Designing a minibinder against L-2,4-diaminobutyric acid acetyltransferase

An arginine sits in a loop of this enzyme, just ahead of a glycine, a leucine and another glycine that lead into a helix. It offers a long, positively charged side chain right beside a stretch of backbone. The target is L-2,4-diaminobutyric acid acetyltransferase from Betaproteobacteria, and the binder was a helical protein of 64 residues.

Target sequence: MNETETSYQQNVEALQYRCARPEDGIAVWKLVQASGTLEANTAYFYLIFCSDFAQTCLIAEYEGKPVGVIVGYHPPKETDTAFCWQIGVHPDWRGLGVASRLLMQWLQLPANRAVRYVTATVATDNEPSDRLFRSLARRLNVNCDVKPHFTESLLEPGHAPEPLYRIGPVDRSREQDAEESMQSARVRV

Starting binder: MKTKFEKDKERLSAYFARMMKEEGLTYFELRRRVLEEGSEEIKQLFDLFTDEELREIAREVLAQ

Predicted complex (target, then binder):
Amino acid sequence: MNETETSYQQNVEALQYRCARPEDGIAVWKLVQASGTLEANTAYFYLIFCSDFAQTCLIAEYEGKPVGVIVGYHPPKETDTAFCWQIGVHPDWRGLGVASRLLMQWLQLPANRAVRYVTATVATDNEPSDRLFRSLARRLNVNCDVKPHFTESLLEPGHAPEPLYRIGPVDRSREQDAEESMQSARVRV
Amino acid sequence: MKTKFEKDKERLSAYFARMMKEEGLTYFELRRRVLEEGSEEIKQLFDLFTDEELREIAREVLAQ
Repeated sequence: MNETETSYQQNVEALQYRCARPEDGIAVWKLVQASGTLEANTAYFYLIFCSDFAQTCLIAEYEGKPVGVIVGYHPPKETDTAFCWQIGVHPDWRGLGVASRLLMQWLQLPANRAVRYVTATVATDNEPSDRLFRSLARRLNVNCDVKPHFTESLLEPGHAPEPLYRIGPVDRSREQDAEESMQSARVRV
Repeated sequence: MKTKFEKDKERLSAYFARMMKEEGLTYFELRRRVLEEGSEEIKQLFDLFTDEELREIAREVLAQ
């Protein structure tokens, strides 16, 4: 029986967090399918995001295998905003705080350091995601504003409407001060 | 009136108190129990908190 050994090997402290790379696309696609809770996009969608948007996509891995993901980007019209399109955790890793850790690590990515707002659309029948994004706002000590966005008339029949969650503004004064100091000092390697 | 977060934290604290004080599990054993046998509801509740927050809740429960 390997149940005890398997449990010890799934230690969250052993998870490594990094940006996506193009070669992750298929593995992320498989992770989303295995999640059981996300609408899977085509494999090509994940190839594009892990390539062109790699800097805003986060991978959690255990021993080189993806077990958690955030797929996101900066809306071109709102450059101080990071949109979380999908967040997923492999079923064997749920219940360990990984989803909340993913969100915090994602917001700390270099590409997100100037971000003041985190956004997502959450279907009105998706209580787990509603609670997850509200917990992020609580952790950051900021407002979570929820407004109509993708209404039923814009979505396929039977799809619940997807209001926009807007979390922020996040205080980035430390990151801004460090960036200004580096620019002023003309930082050398 | 309690917020959703306060209600969620209270539920989690009650779960920790039952598993750690009444059943005598260590924090490690509690984490293993959730992973191996936890309902989807309890796993979702855990996932609203970071690992650091879960540890702090456990310390608070044991200090009481």

Every structure and binding outcome here comes from computation, and none from experiment. The starting design had no reliably predicted position on the target. A script chose the edits, and each mutant was built from the best design so far and compared with it.

The first mutant combined R31Y, V34L and L35S in the binder's second helix, and it ranked lower. The edits traded a charge for an aromatic ring, enlarged one hydrophobic side chain and made another small and polar. Neither design settled into a convincing pose, so contacts could not explain the difference. The starting sequence was kept.

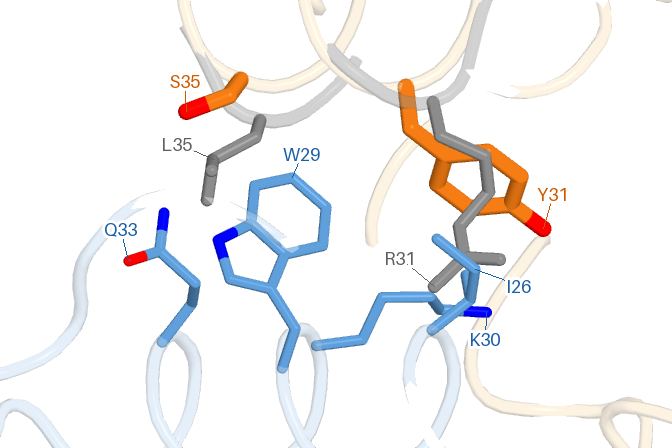
R31Y and L35S near target I26, W29, K30 and Q33, with the old binder laid onto the new pose, old side chains in gray, new ones in orange and target residues in blue. These views use one predicted model apiece and draw its polar contacts as dashes; the text counts only contacts that most of the models share.

The next mutant paired L35V in the second helix with Q44N in the third, and predicted binding was much stronger. A defined interface appeared. Binder V35 rested against D92 and L96 in the target's loop, while binder N44 hydrogen-bonded to the loop's arginine, target R94, and touched target P128. Both edits shortened a side chain by one carbon while preserving its character, which may have let the helices sit closer to the loop. Their separate contributions were unknown, and both were carried forward in the new best design so far.

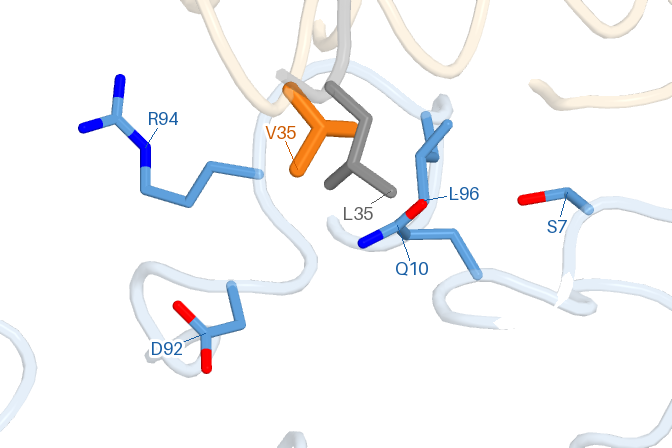
L35V with target S7, Q10, D92, R94 and L96.

F5N in the first helix and L48N in the third made predicted binding much weaker. Binder F5 had lain against target R138. Binder L48 had packed against target R131 and L132, with its backbone hydrogen-bonded to target S100, S135 and R139. The mutant no longer had a dependable pose. Arginine has a hydrocarbon stem that nonpolar groups can cover, and two small amides probably made poor substitutes for that covering. The pair was discarded.

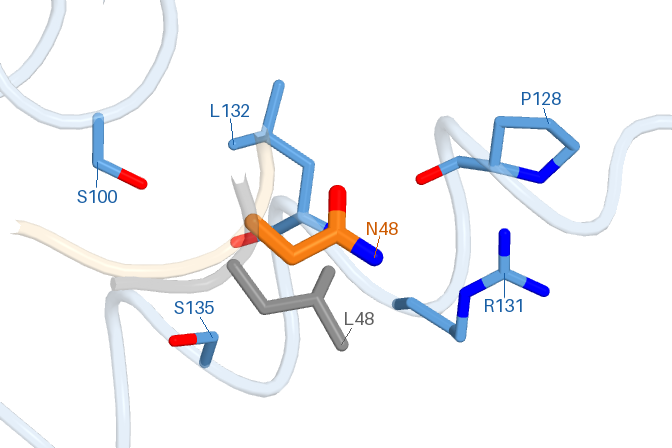
L48N with target S100, P128, R131, L132 and S135.

K4E, in the first helix, improved predicted binding. Binder K4 had touched target R131, bringing two positive charges together, whereas glutamate formed a salt bridge with the same arginine. With only one edit involved, the likely explanation was simple: a repulsion had become an attraction. E4 joined the best design so far.

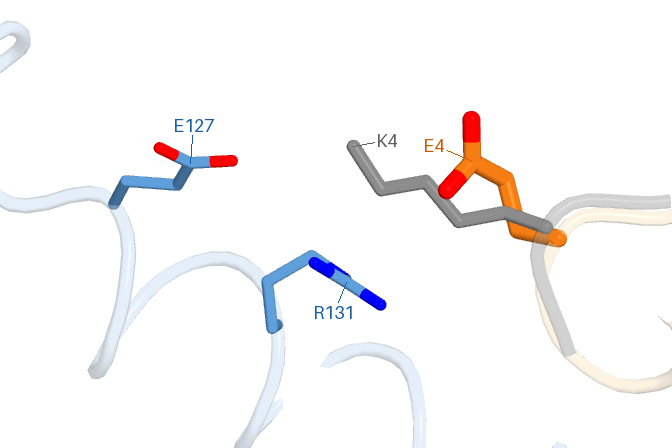
K4E with target E127 and R131.

Together, V34N in the second helix and E40Y in the third were predicted to destabilize the complex. Binder position 34 went from packing on target G95 to hydrogen-bonding with its backbone, and position 40 exchanged a salt bridge with target R94 for contact with target P128. Binder K43 and N44 also lost their hold on R94, although binder F28 reached target Q9. The broad retreat from R94 plausibly outweighed the gains, and neither edit was kept.

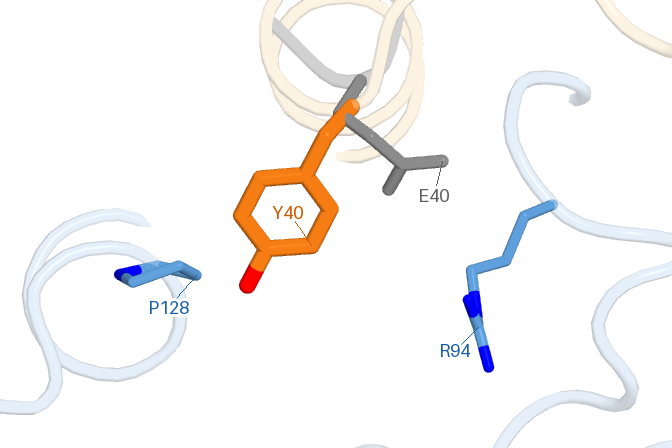
E40Y with target R94 and P128.

With T50I, in the loop between the binder's third and fourth helices, predicted binding was reduced. Threonine had packed against target S100 and R139, and isoleucine kept both contacts while extending to target R101. Binder R32 also picked up target Y8. However, neighboring binder D51 lost its salt bridge to R101, perhaps a cost that the extra packing did not repay in this sequence. The best design so far retained T50.

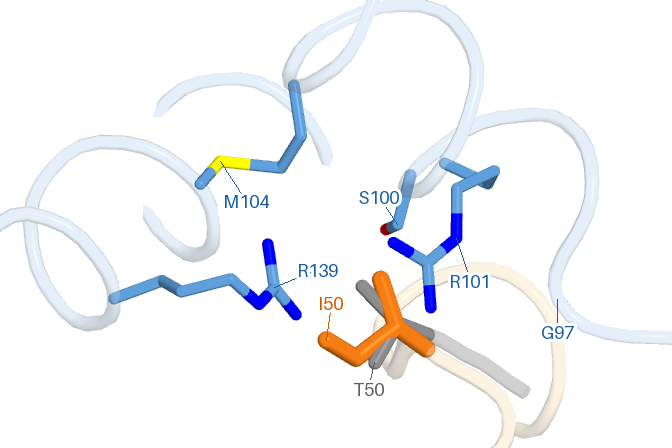
T50I with target G97, S100, R101, M104 and R139.

D51N, at the start of the fourth helix, ranked far lower. Aspartate had touched target V12 and paired with target R101. Asparagine, similar in shape but neutral, gave up both and hydrogen-bonded to the backbone of target L96. New contacts from binder F28 to target E5 and from binder D47 to target R94 suggested that the pose had shifted. T50I had broken the same salt bridge at a smaller cost, so that bond alone probably did not explain the drop. D51 stayed.

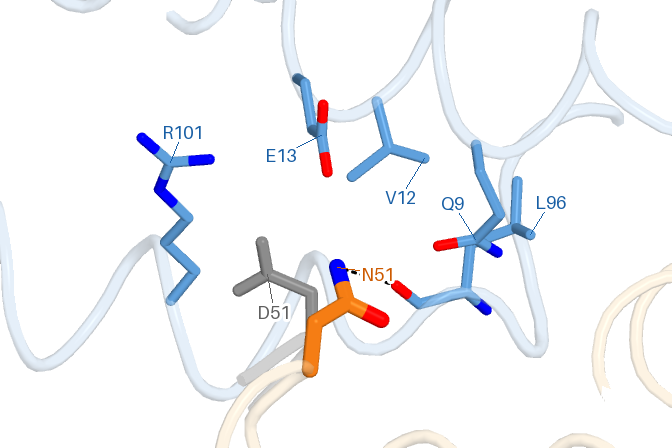
D51N with target Q9, V12, E13, L96 and R101.

Predicted binding was weaker for the mutant carrying L48F in the third helix and E52K in the fourth. Binder F48 preserved leucine's contacts and added target P128. Elsewhere, binder R32 met target Y8 and binder D47 bonded to the backbone of target V98. Binder E52, though, had formed a salt bridge with target R101, and lysine found no lasting partner. The charge reversal was the more obvious suspect, but the bulkier ring could not be cleared. Both edits were dropped.

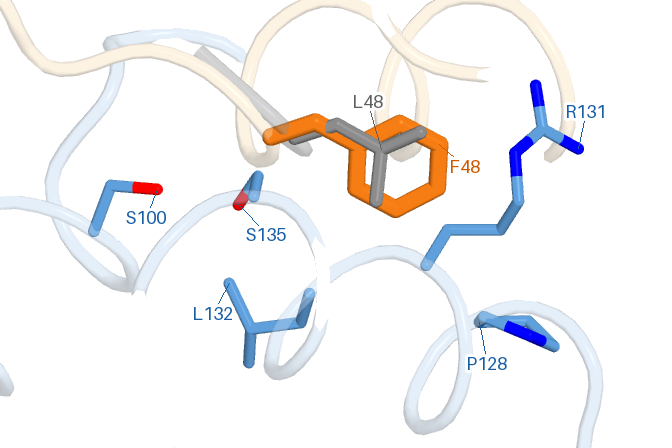
L48F with target S100, P128, R131, L132 and S135.

Combining F5R in the first helix with R55Q in the fourth greatly reduced predicted binding. Binder R5 still lay against target R138 and gained a hydrogen bond to target S135, but it placed a positive charge near target R139. Binder R55 had made a salt bridge with target E13, which glutamine only grazed. Salt bridges from binder E52 to target R101 and from binder E53 to target R138 disappeared too. Poorer charge matching at both positions probably contributed, and the mutant was set aside.

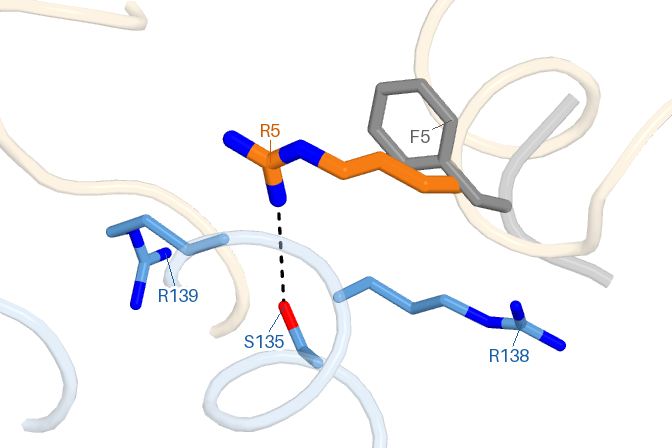
F5R with target S135, R138 and R139.

A mutant with F5N, L48Y and R55H also ranked far lower. It replaced the ring on target R138, enlarged the leucine beside target L132 and put a mostly neutral histidine in place of target E13's partner. No trustworthy pose remained to show which change mattered most, and none was retained.

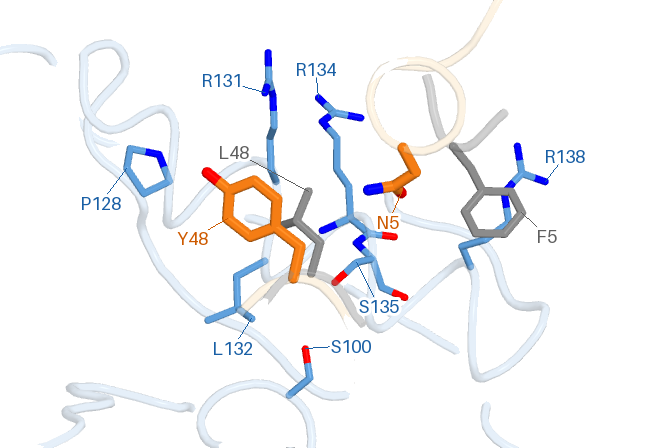
L48Y and F5N with target S100, P128, R131, L132, R134, S135 and R138.

R55K left predicted binding essentially unchanged. Like arginine, the binder's lysine formed a salt bridge with target E13, and it also packed against that residue. Either long, positive side chain appeared to serve here. With no clear gain, the best design so far kept R55.

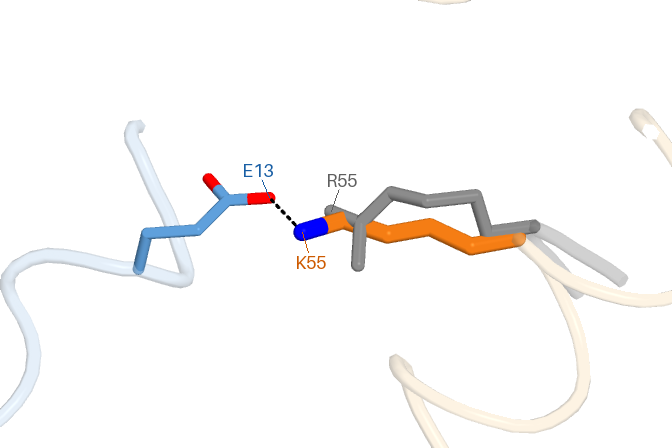
R55K with target E13.

F28Q in the second helix and E53R in the fourth were predicted to destabilize the complex severely. Binder F28 had only brushed target Q10, but binder E53 had formed salt bridges with both R138 and R139 of the target. The mutant could not be placed with confidence. A third arginine beside that pair was a likely source of repulsion, although losing the phenylalanine might also have disturbed the binder's fold. Both original residues stayed.

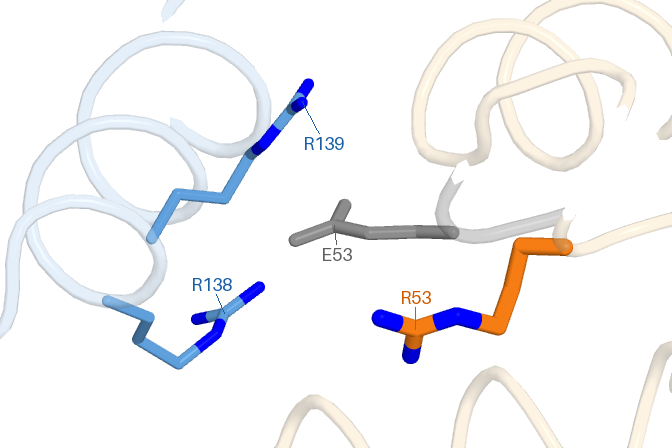
E53R with target R138 and R139.

When L48Y was paired with R55Y, predicted binding was much weaker. Binder Y48 touched target P128 and R131 but lost target L132, and its backbone bonded to target R138 instead of S100, S135 and R139. Binder Y55 made no persistent contact, leaving the salt bridge to target E13 broken. Tyrosine may have been too large to seat the backbone as leucine did, but the two edits' effects could not be separated. Neither went forward.

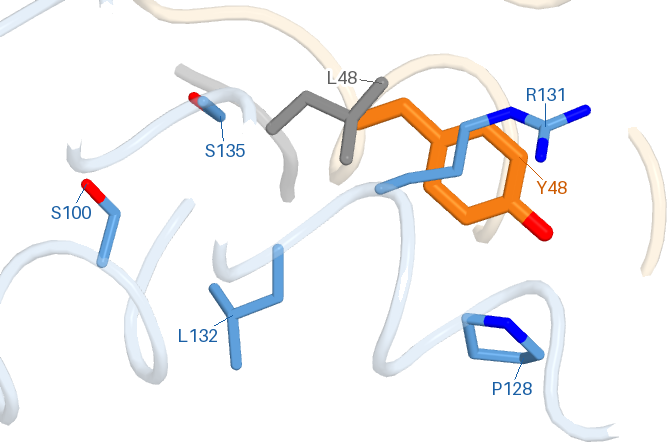
L48Y with target S100, P128, R131, L132 and S135.

The combination of D47A in the third helix with E53N and R55V in the fourth ranked far lower. Binder D47 had hydrogen-bonded to the backbone of target G95, L96 and G97, a job that suits a carboxylate and that alanine's side chain cannot do. The other edits removed the charges facing target R138, R139 and E13. With three polar attachments changed at once, the pose became uncertain and no single edit could be blamed. All were discarded.

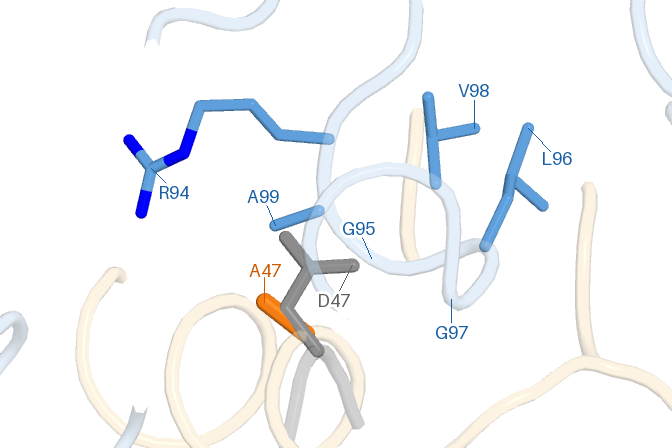
D47A with target R94, G95, L96, G97, V98 and A99, the mutant laid onto the earlier design's pose.

With S13A in the first helix, R31Q in the second and T50I in the loop, predicted binding was stronger. Binder position 13 had no regular target contact before or after. Binder Q31 kept arginine's packing on target L96 but lost its hydrogen bond to the backbone of target Q10. Binder I50 again reached target R101, and binder D51 again lost its salt bridge there. The contacts did not explain the gain. Alanine may have steadied its helix, and glutamine removed a positive charge facing an arginine-rich site. Since T50I alone had ranked lower, the benefit presumably depended on one or both companions. All three were kept.

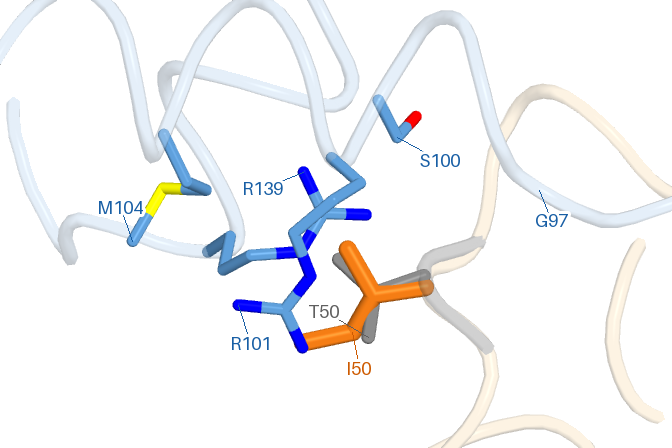
T50I with target G97, S100, R101, M104 and R139.

That mutant was the best design overall. Carrying K4E, S13A, R31Q, L35V, Q44N and T50I, it ranked far higher than the start and had a confidently predicted interface.

Final binder: MKTEFEKDKERLAAYFARMMKEEGLTYFELQRRVVEEGSEEIKNLFDLFIDEELREIAREVLAQ

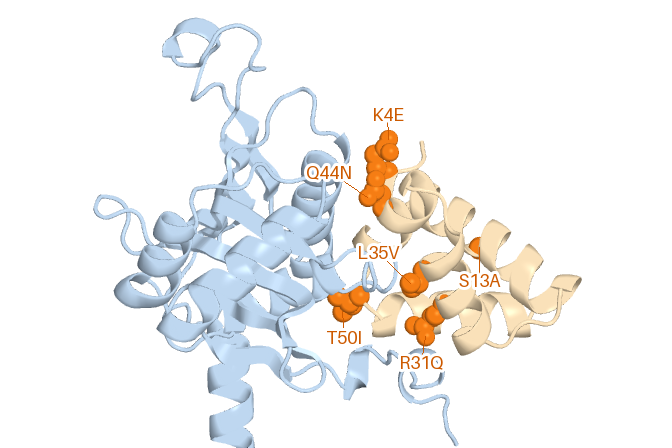
The final complex, with the target in pale blue, the binder in pale orange and side chains that differ from the start as orange spheres.

The predictions favor a binder that meets this target's arginines with acidic side chains: E4 and D8 for target R131, E40 for target R94, E52 for target R101, and E53 for target R138 and R139. Only position 4 was tested alone among these. Aspartate was strongly preferred to asparagine at binder position 51, even though it ended up near target E13 without its salt bridge.

Along the target's loop, the models favor compact valines at binder positions 34 and 35, asparagine at 44 for target R94, and aspartate at 47 for the backbone of target G95 to G97. Against the target helix carrying L132 and R138, they favor leucine at binder position 48 and phenylalanine at 5, although replacements for all of these came only in combinations. Arginine and lysine served equally at binder position 55, which was not among the final design's steady contacts. The predictions argue against adding positive charge near the target's arginines, putting an aromatic ring or small amide at binder position 48, and trading established salt bridges for extra packing alone.